Interviewer: What surface of the target does this binder cover?

Designer: It covers a stretch of strands bearing methionines and a tyrosine, along with neighbouring loops and helices, one of them rich in lysine. The target is a fluoroacetyl-CoA-specific thioesterase-like domain-containing protein from Bacteroidales.

Interviewer: The target sequence, possibly one domain of that protein, is: METGLTYTSTVVVSKENVAATMGSGDLNVFATPAMVALMENAAMSAVADELPEGSTTVGAMMNTTHIKPSAVGDTVSATAVLKEVEGRKLTFEVRAQDSKGVIGEGTHVRYIVDKEKFMSKLS

The starting minibinder, 63 residues long, is: SVSAEFVYIYDENGIPVHRGWVPASDEDEEAVQKMSDDELVDFLAEMEREMARIEEELRRAAQ

This is the structural model for those sequences.
């Protein structure tokens, strides 16, 4: 698995993913948890085709800013770039932007695991 | 055993909206890297359960 793998995930800001609806604020703007989820989706998608069969990645850490509101109807994209591979540990640079520019950026860590084994341990 | 530090992202209302962990030291990171696949799965599942418990406690305390 090579560093530099990348993916961009996109979502439209809607009443379903604003802070007021997700309970993370009282404004009809793109919610922080929605941005974090989009960043995670980008990171897991960036490496998905390079994983061993039956493997997945699970998030360990996200450290990101969210510095600008995005209005309903805007398009938000999150790009993840694989920066470091340490065995099963994957480190990504993540960045989200809307039509006006960057709205957040940071670092995200995921671990490669066997999907069925991990799910069986959660119960 | 491996020691981890838990990290959270909070919204403007102090509600945790994301949770995660990092190894507490370089020695703890090495220990994670040396785990077998089964040990890693057990460890990550334990971290997920612990983070969920802590997050619920923090959510209640913020109200």
């Amino acid at each position: 698995m090579e560093t530099g793998l990348t993916y961009t995930s996109t979502v439209v800001v809607s009443k379903e993913n604003v802070a007021a609806t997700m309970g993370s604020g009282d404004l009809n703007v793109f919610a922080t948890p929605a941005m974090v989820a989009l960043m995670e989706n980008a990171a897991m998608s960036a490496v998905a085709d390079e994983l061993p069969e039956g493997s997945t990645t699970v998030g360990a850490m996200m450290n990101t800013t969210h510095i600008k509101p995005s209005a309903v109807g805007d398009t938000v994209s999150a790009t993840a770039v694989l920066k470091e591979v340490e065995g099963r540990k994957l480190t990504f640079e993540v960045r989200a932007q809307d039509s006006k520019g960057v709205i957040g950026e940071g670092t995200h860590v995921r671990y490669i695991v066997d999907k069925e084994k991990f799910m069986s341990k959660l119960s | 055993s491996v020691s981890a530090e838990f990290v959270y992202i909070y919204d403007e209302n102090g509600i945790p909206v994301h949770r995660g962990w990092v190894p507490a030291s370089d020695e703890d990171e090495e220990a994670v890297q040396k785990m077998s696949d089964d040990e890693l799965v057990d460890f990550l599942a334990e971290m997920e359960r612990e983070m969920a418990r802590i997050e619920e406690e923090l959510r209640r305390a913020a109200q």

What kind of evidence do we have?

Designer: Every structure and binding outcome here is computed, and none comes from an experiment. Each variant is built on the incumbent, the best design so far, and compared with it.

Interviewer: What does M35E do, in the loop between the binder's helices?

Designer: Predicted affinity is far lower. The backbone of M35 hydrogen bonds to the target's R88, whereas the glutamate variant cannot be placed reliably on the target. Glutamate has the same backbone, so perhaps the methionine side chain helps shape the loop.

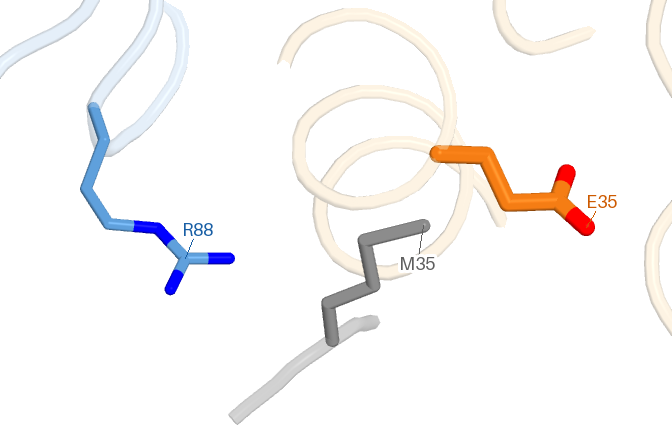
M35E is overlaid on the earlier design's pose, with the old side chain gray, the new one orange and target R88 blue. Each close-up shows one of several predicted models, with close polar atoms joined by dashes; only those that persist from model to model count as bonds in the text.

Interviewer: And G20S, in the binder's second strand?

Designer: Predicted affinity is higher, making this the incumbent. Glycine only grazes target A60 and M61, while serine rests against M61 and M62 and hydrogen bonds to the M62 backbone. Binder W21 gains a backbone hydrogen bond with target M61, and binder V17 reaches target S24 and T32, suggesting that the whole strand sits more snugly.

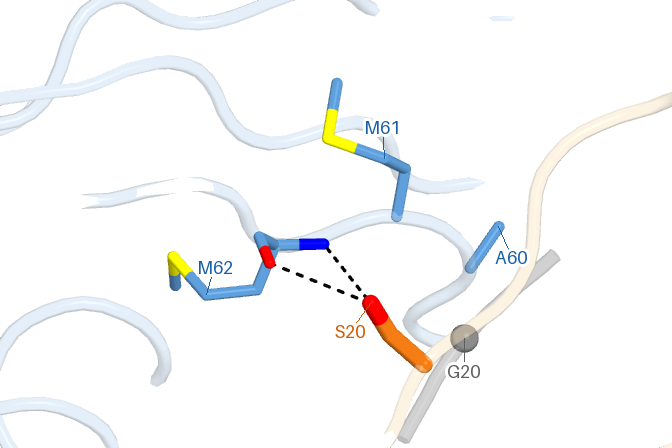
G20S is shown with target A60, M61 and M62.

Interviewer: What about L44F with A45V, in the binder's second helix?

Designer: The pair lowers predicted affinity. Phenylalanine keeps leucine's contacts with target Y111 and F118 and adds V58 and A60, but valine gives up alanine's contact with K121 and just brushes L122. The backbone bond between binder W21 and target M61 also goes. Extra bulk may unseat the strand, though neither replacement can be blamed alone.

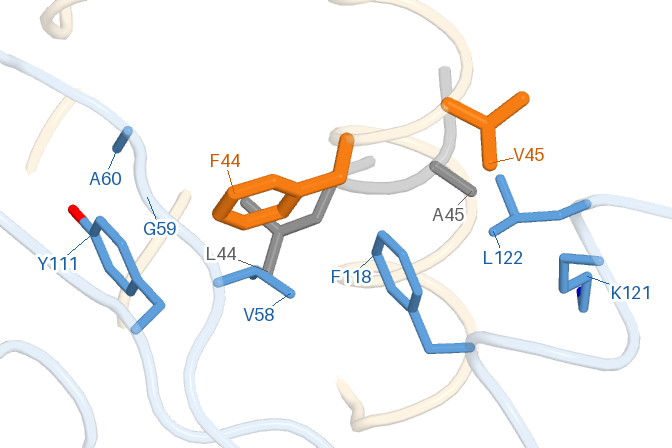
L44F and A45V appear among target V58, A60, Y111, F118, K121 and L122.

Interviewer: How does V41Q fare, in the same helix?

Designer: It has lower predicted affinity. Valine nestles among target V113, K117, F118 and K121. Glutamine hydrogen bonds to the target's D114 backbone but leaves K117 and F118, and binder D38 switches its salt bridge from target K117 to K121. A compact nonpolar group seems to fit here better than a long polar one.

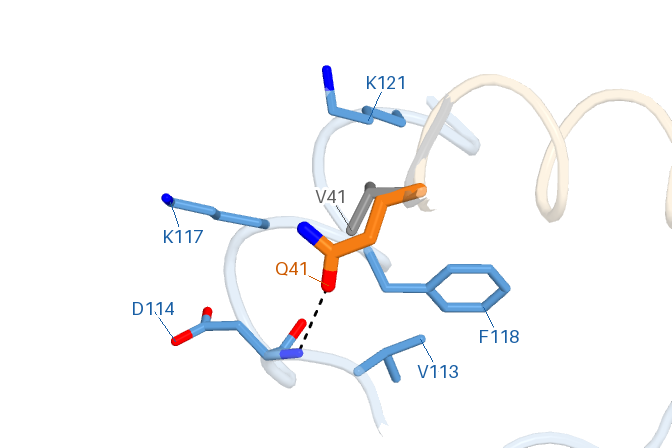
V41Q is shown with target V113, D114, K117, F118 and K121.

Interviewer: Suppose the binder takes V22S in its second strand and E48D in its second helix?

Designer: Predicted affinity is much lower. Serine meets target M61, as valine does, while the shorter aspartate only skims F118 and L122, where glutamate lies against L122. Lost reach or serine's weaker preference for strands could be responsible, but the effects cannot be separated.

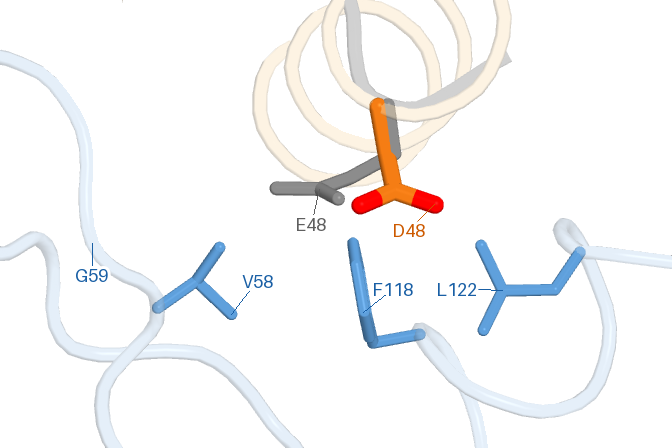
E48D is shown near target F118 and L122.

Interviewer: What happens with R49Y, further along that helix?

Designer: Predicted affinity falls far below the incumbent's. Arginine hydrogen bonds to the backbone of target K121, and tyrosine finds no lasting partner. Binder W21 and V32 also lose their backbone bonds to target M61 and R88, respectively. The long, flexible donor may anchor this end of the helix.

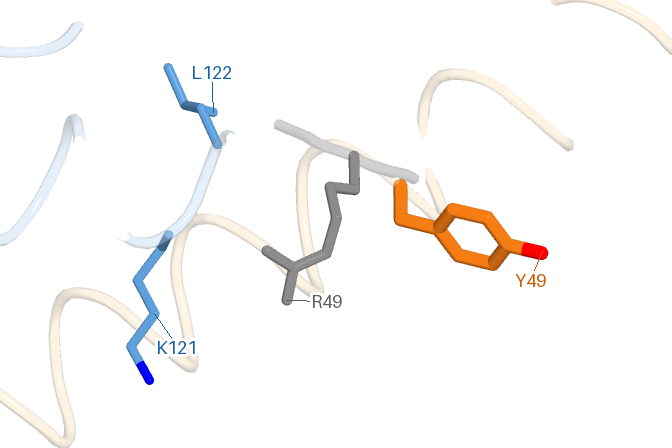
R49Y appears beside target K121 and L122.

Interviewer: And D11N, in the loop between the binder's strands, with H18R in the second strand?

Designer: Together they give lower predicted affinity. Position 11 stays at the fringe, near target S24. Histidine contacts target V36 and M62; arginine keeps V36 and trades M62 for a salt bridge with E40. Binder V17 also leaves target P33. The new charge pair apparently fails to offset the other changes.

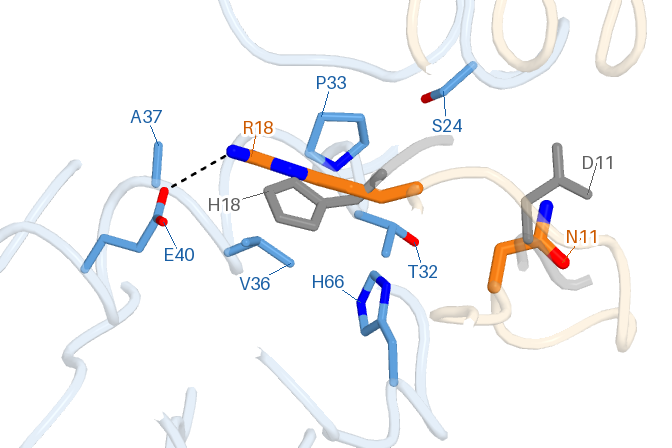
H18R and D11N are shown with target S24, T32, P33, V36, E40 and H66.

Interviewer: What does V7S do in the binder's first strand?

Designer: Predicted affinity is about the same, and the incumbent stays. Valine touches target N63, whereas serine makes no steady contact. The backbone bond from binder W21 to target M61 disappears here too, so its loss alone probably doesn't explain the earlier declines.

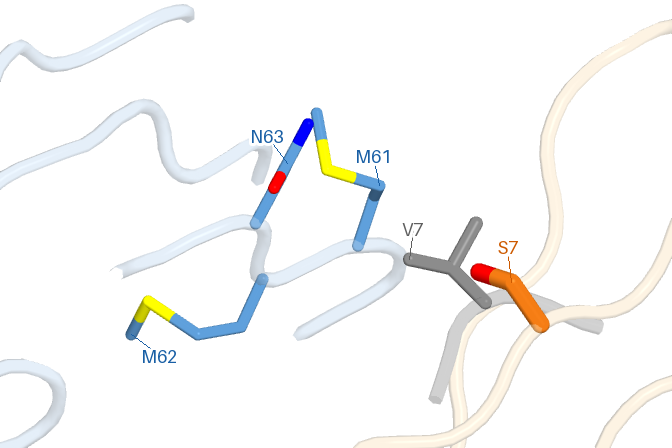
V7S is shown alongside target M61, M62 and N63.

Interviewer: How about V17R, in the second strand?

Designer: That lowers predicted affinity. Valine sits against target S24, T32 and P33. Arginine hydrogen bonds to the S24 backbone but lets go of P33. Although binder I9 and E12 gain contacts, binder H18 loses target M62, and binder W21 loses its backbone bond with target A60. Gains near one end of the strand may come at the expense of the rest.

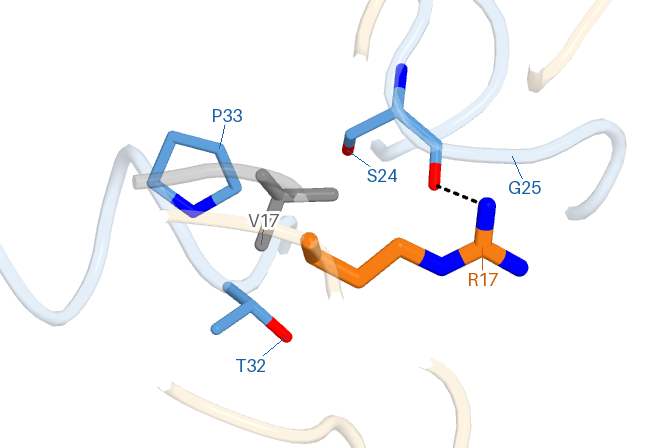
V17R appears with target S24, G25, T32 and P33.

Interviewer: What comes of E29A, in the binder's first helix?

Designer: Predicted affinity is essentially unchanged, so glutamate stays. It forms a salt bridge with target K89 but also lies near the negatively charged E86. Alanine engages neither, and removing an attraction along with a repulsion may roughly cancel out.

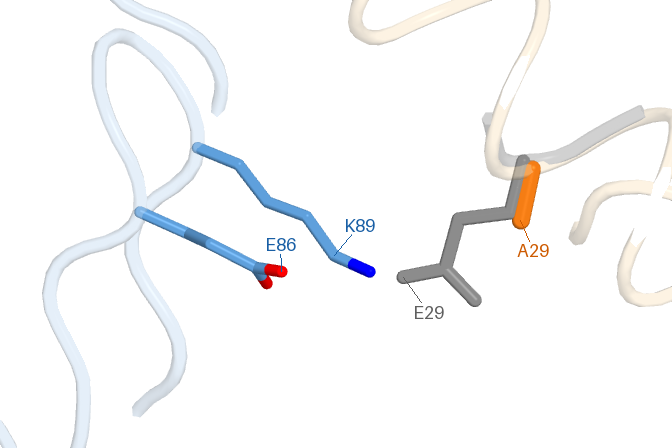
E29A is shown with target E86 and K89.

Interviewer: And W21I, in the binder's second strand?

Designer: Predicted affinity is far lower. Tryptophan pairs its backbone with target A60 and M61 and lies against A60 and Y111. With isoleucine, no dependable bound arrangement emerges. Isoleucine generally suits strands, so the missing broad ring is the likelier cause.

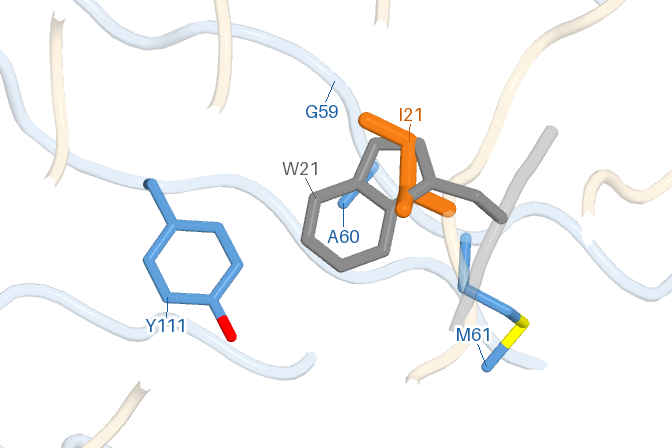
W21I is overlaid on the earlier design's pose beside target G59, A60, M61 and Y111.

Interviewer: What about D11T, back in the loop between the strands?

Designer: The variant comes out lower in predicted affinity. Aspartate hardly reaches target S24 and G25, while threonine makes fuller contact with S24. The contacts don't explain this result.

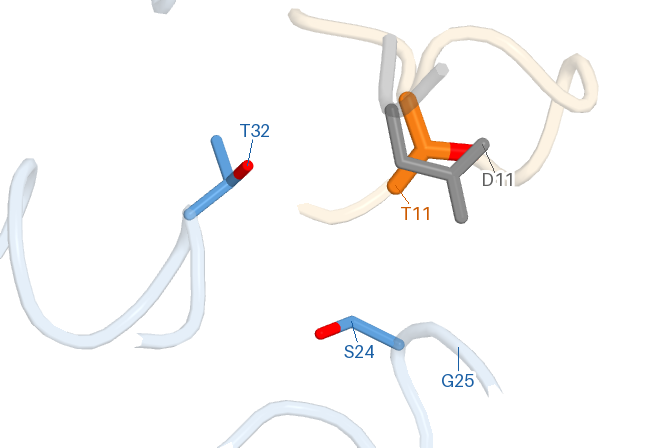
D11T appears near target S24, G25 and T32.

Interviewer: How does the binder's second strand take V22Y?

Designer: Predicted affinity is much lower. Tyrosine contacts target M61 just as valine does, but neighbouring binder W21 loses its backbone bond with target A60. The bulky ring might disturb strand pairing, though that is a tentative explanation for so large a drop.

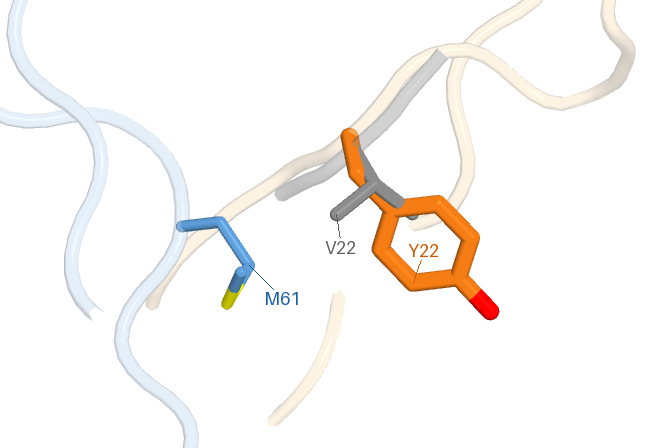
V22Y is shown beside target M61.

Interviewer: What if H18Y in that strand comes with L44K in the second helix?

Designer: The combination has far lower predicted affinity. In the incumbent, histidine meets target V36 and M62, and leucine meets Y111 and F118. The variant's placement is too uncertain to assign contacts. Burying lysine's charge against that aromatic patch could be costly, but the tyrosine may contribute too.

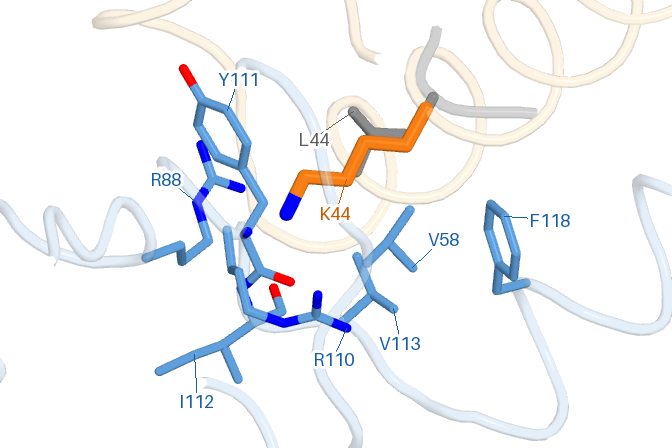
L44K is overlaid on the earlier design's pose among target V58, R88, Y111, V113 and F118.

Interviewer: And L40F, also in the binder's second helix?

Designer: Predicted affinity is lower. Phenylalanine retains leucine's contacts with target R88 and Y111 and adds V113. However, binder S20 and V22 part from target M62 and M61, and binder S36 loses its backbone bond to target R88. The larger side chain seems to gain local contact by shifting other parts of the interface.

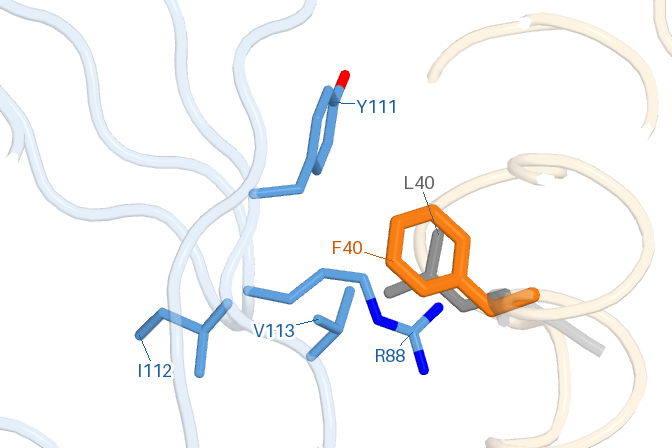
L40F appears with target R88, Y111, I112 and V113.

Interviewer: What does Q33L do in the binder's first helix?

Designer: It gives higher predicted affinity and joins G20S in the incumbent. Glutamine hydrogen bonds to the target's E86 backbone and, through its own backbone, to R88. Leucine instead leans on target K89, and binder V32 loses its backbone bond to R88. Nonpolar contact with lysine's hydrocarbon stem may be worth more than hydrogen bonds that compete with water.

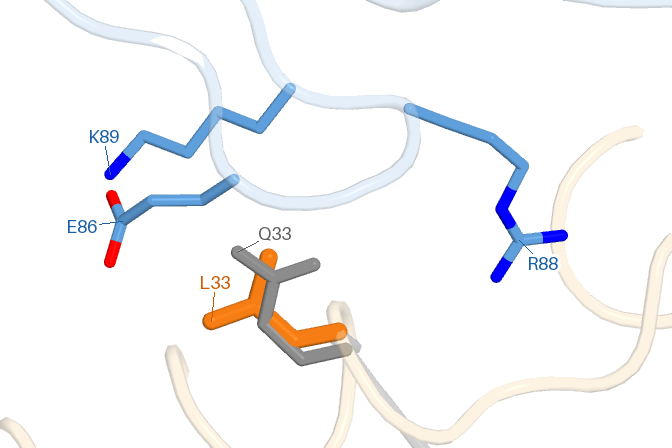
Q33L is shown with target E86, R88 and K89.

Interviewer: How about V22K in the binder's second strand with D26E in its first helix?

Designer: Predicted affinity is higher, and both replacements are carried forward. Lysine preserves valine's contact with target M61, and neither acid at position 26 steadily touches the target. Binder V7 gains contact with M61, while binder W21 loses target Y111. Lysine's flexible stem may suit methionine better than a short serine or rigid tyrosine does, and glutamate favors helices more than aspartate, but neither replacement can take the credit alone.

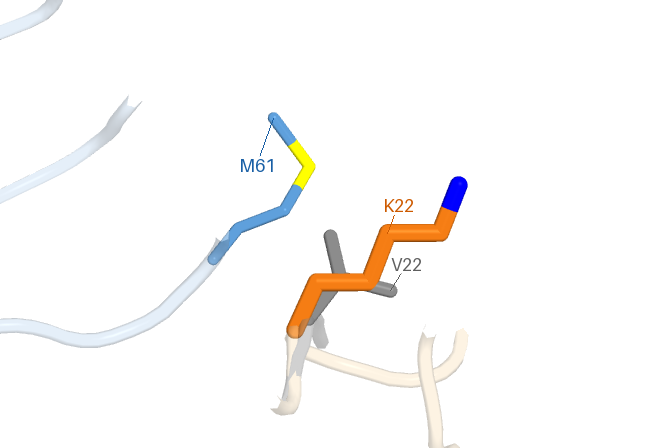
V22K is shown beside target M61.

Interviewer: Which design is best overall?

Designer: The one carrying G20S, V22K, D26E and Q33L. Its predicted affinity is far higher than the starting design's, and its interface is modelled with confidence.

Its sequence is: SVSAEFVYIYDENGIPVHRSWKPASEEDEEAVLKMSDDELVDFLAEMEREMARIEEELRRAAQ

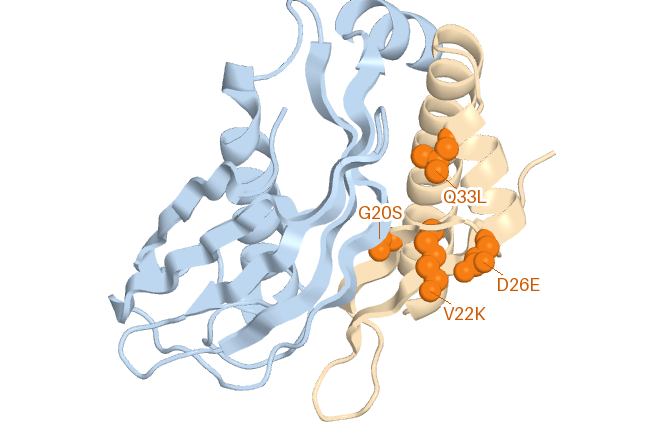
The final complex shows the target in pale blue and the binder in pale orange, with side chains that differ from the start as orange spheres.

Interviewer: So what does this target want from a binder?

Designer: The predictions favor a strand running along target A60, M61 and M62, with a hydrogen-bonding serine at binder position 20 and tryptophan at 21. Valine is preferred to arginine at 17, and histidine is retained at 18. Lysine suits 22, at least alongside glutamate at 26, whereas tyrosine there is best avoided.

They also favor modestly sized nonpolar residues, binder L40, V41, L44 and A45, over the target patch around Y111, V113 and F118. At its rim, binder D37, D38 and D42 pair with target R88, K117 and K121, although no variant tests those acids. Binder E48 reaches target L122, and binder R49 holds the target's K121 backbone. Leucine at binder position 33 suits target K89, and methionine is preferred at 35, in the loop that meets target R88.

The predictions argue against extra bulk or polarity on the helix's nonpolar face, and against accepting a new local contact without checking what the rest of the interface gives up for it.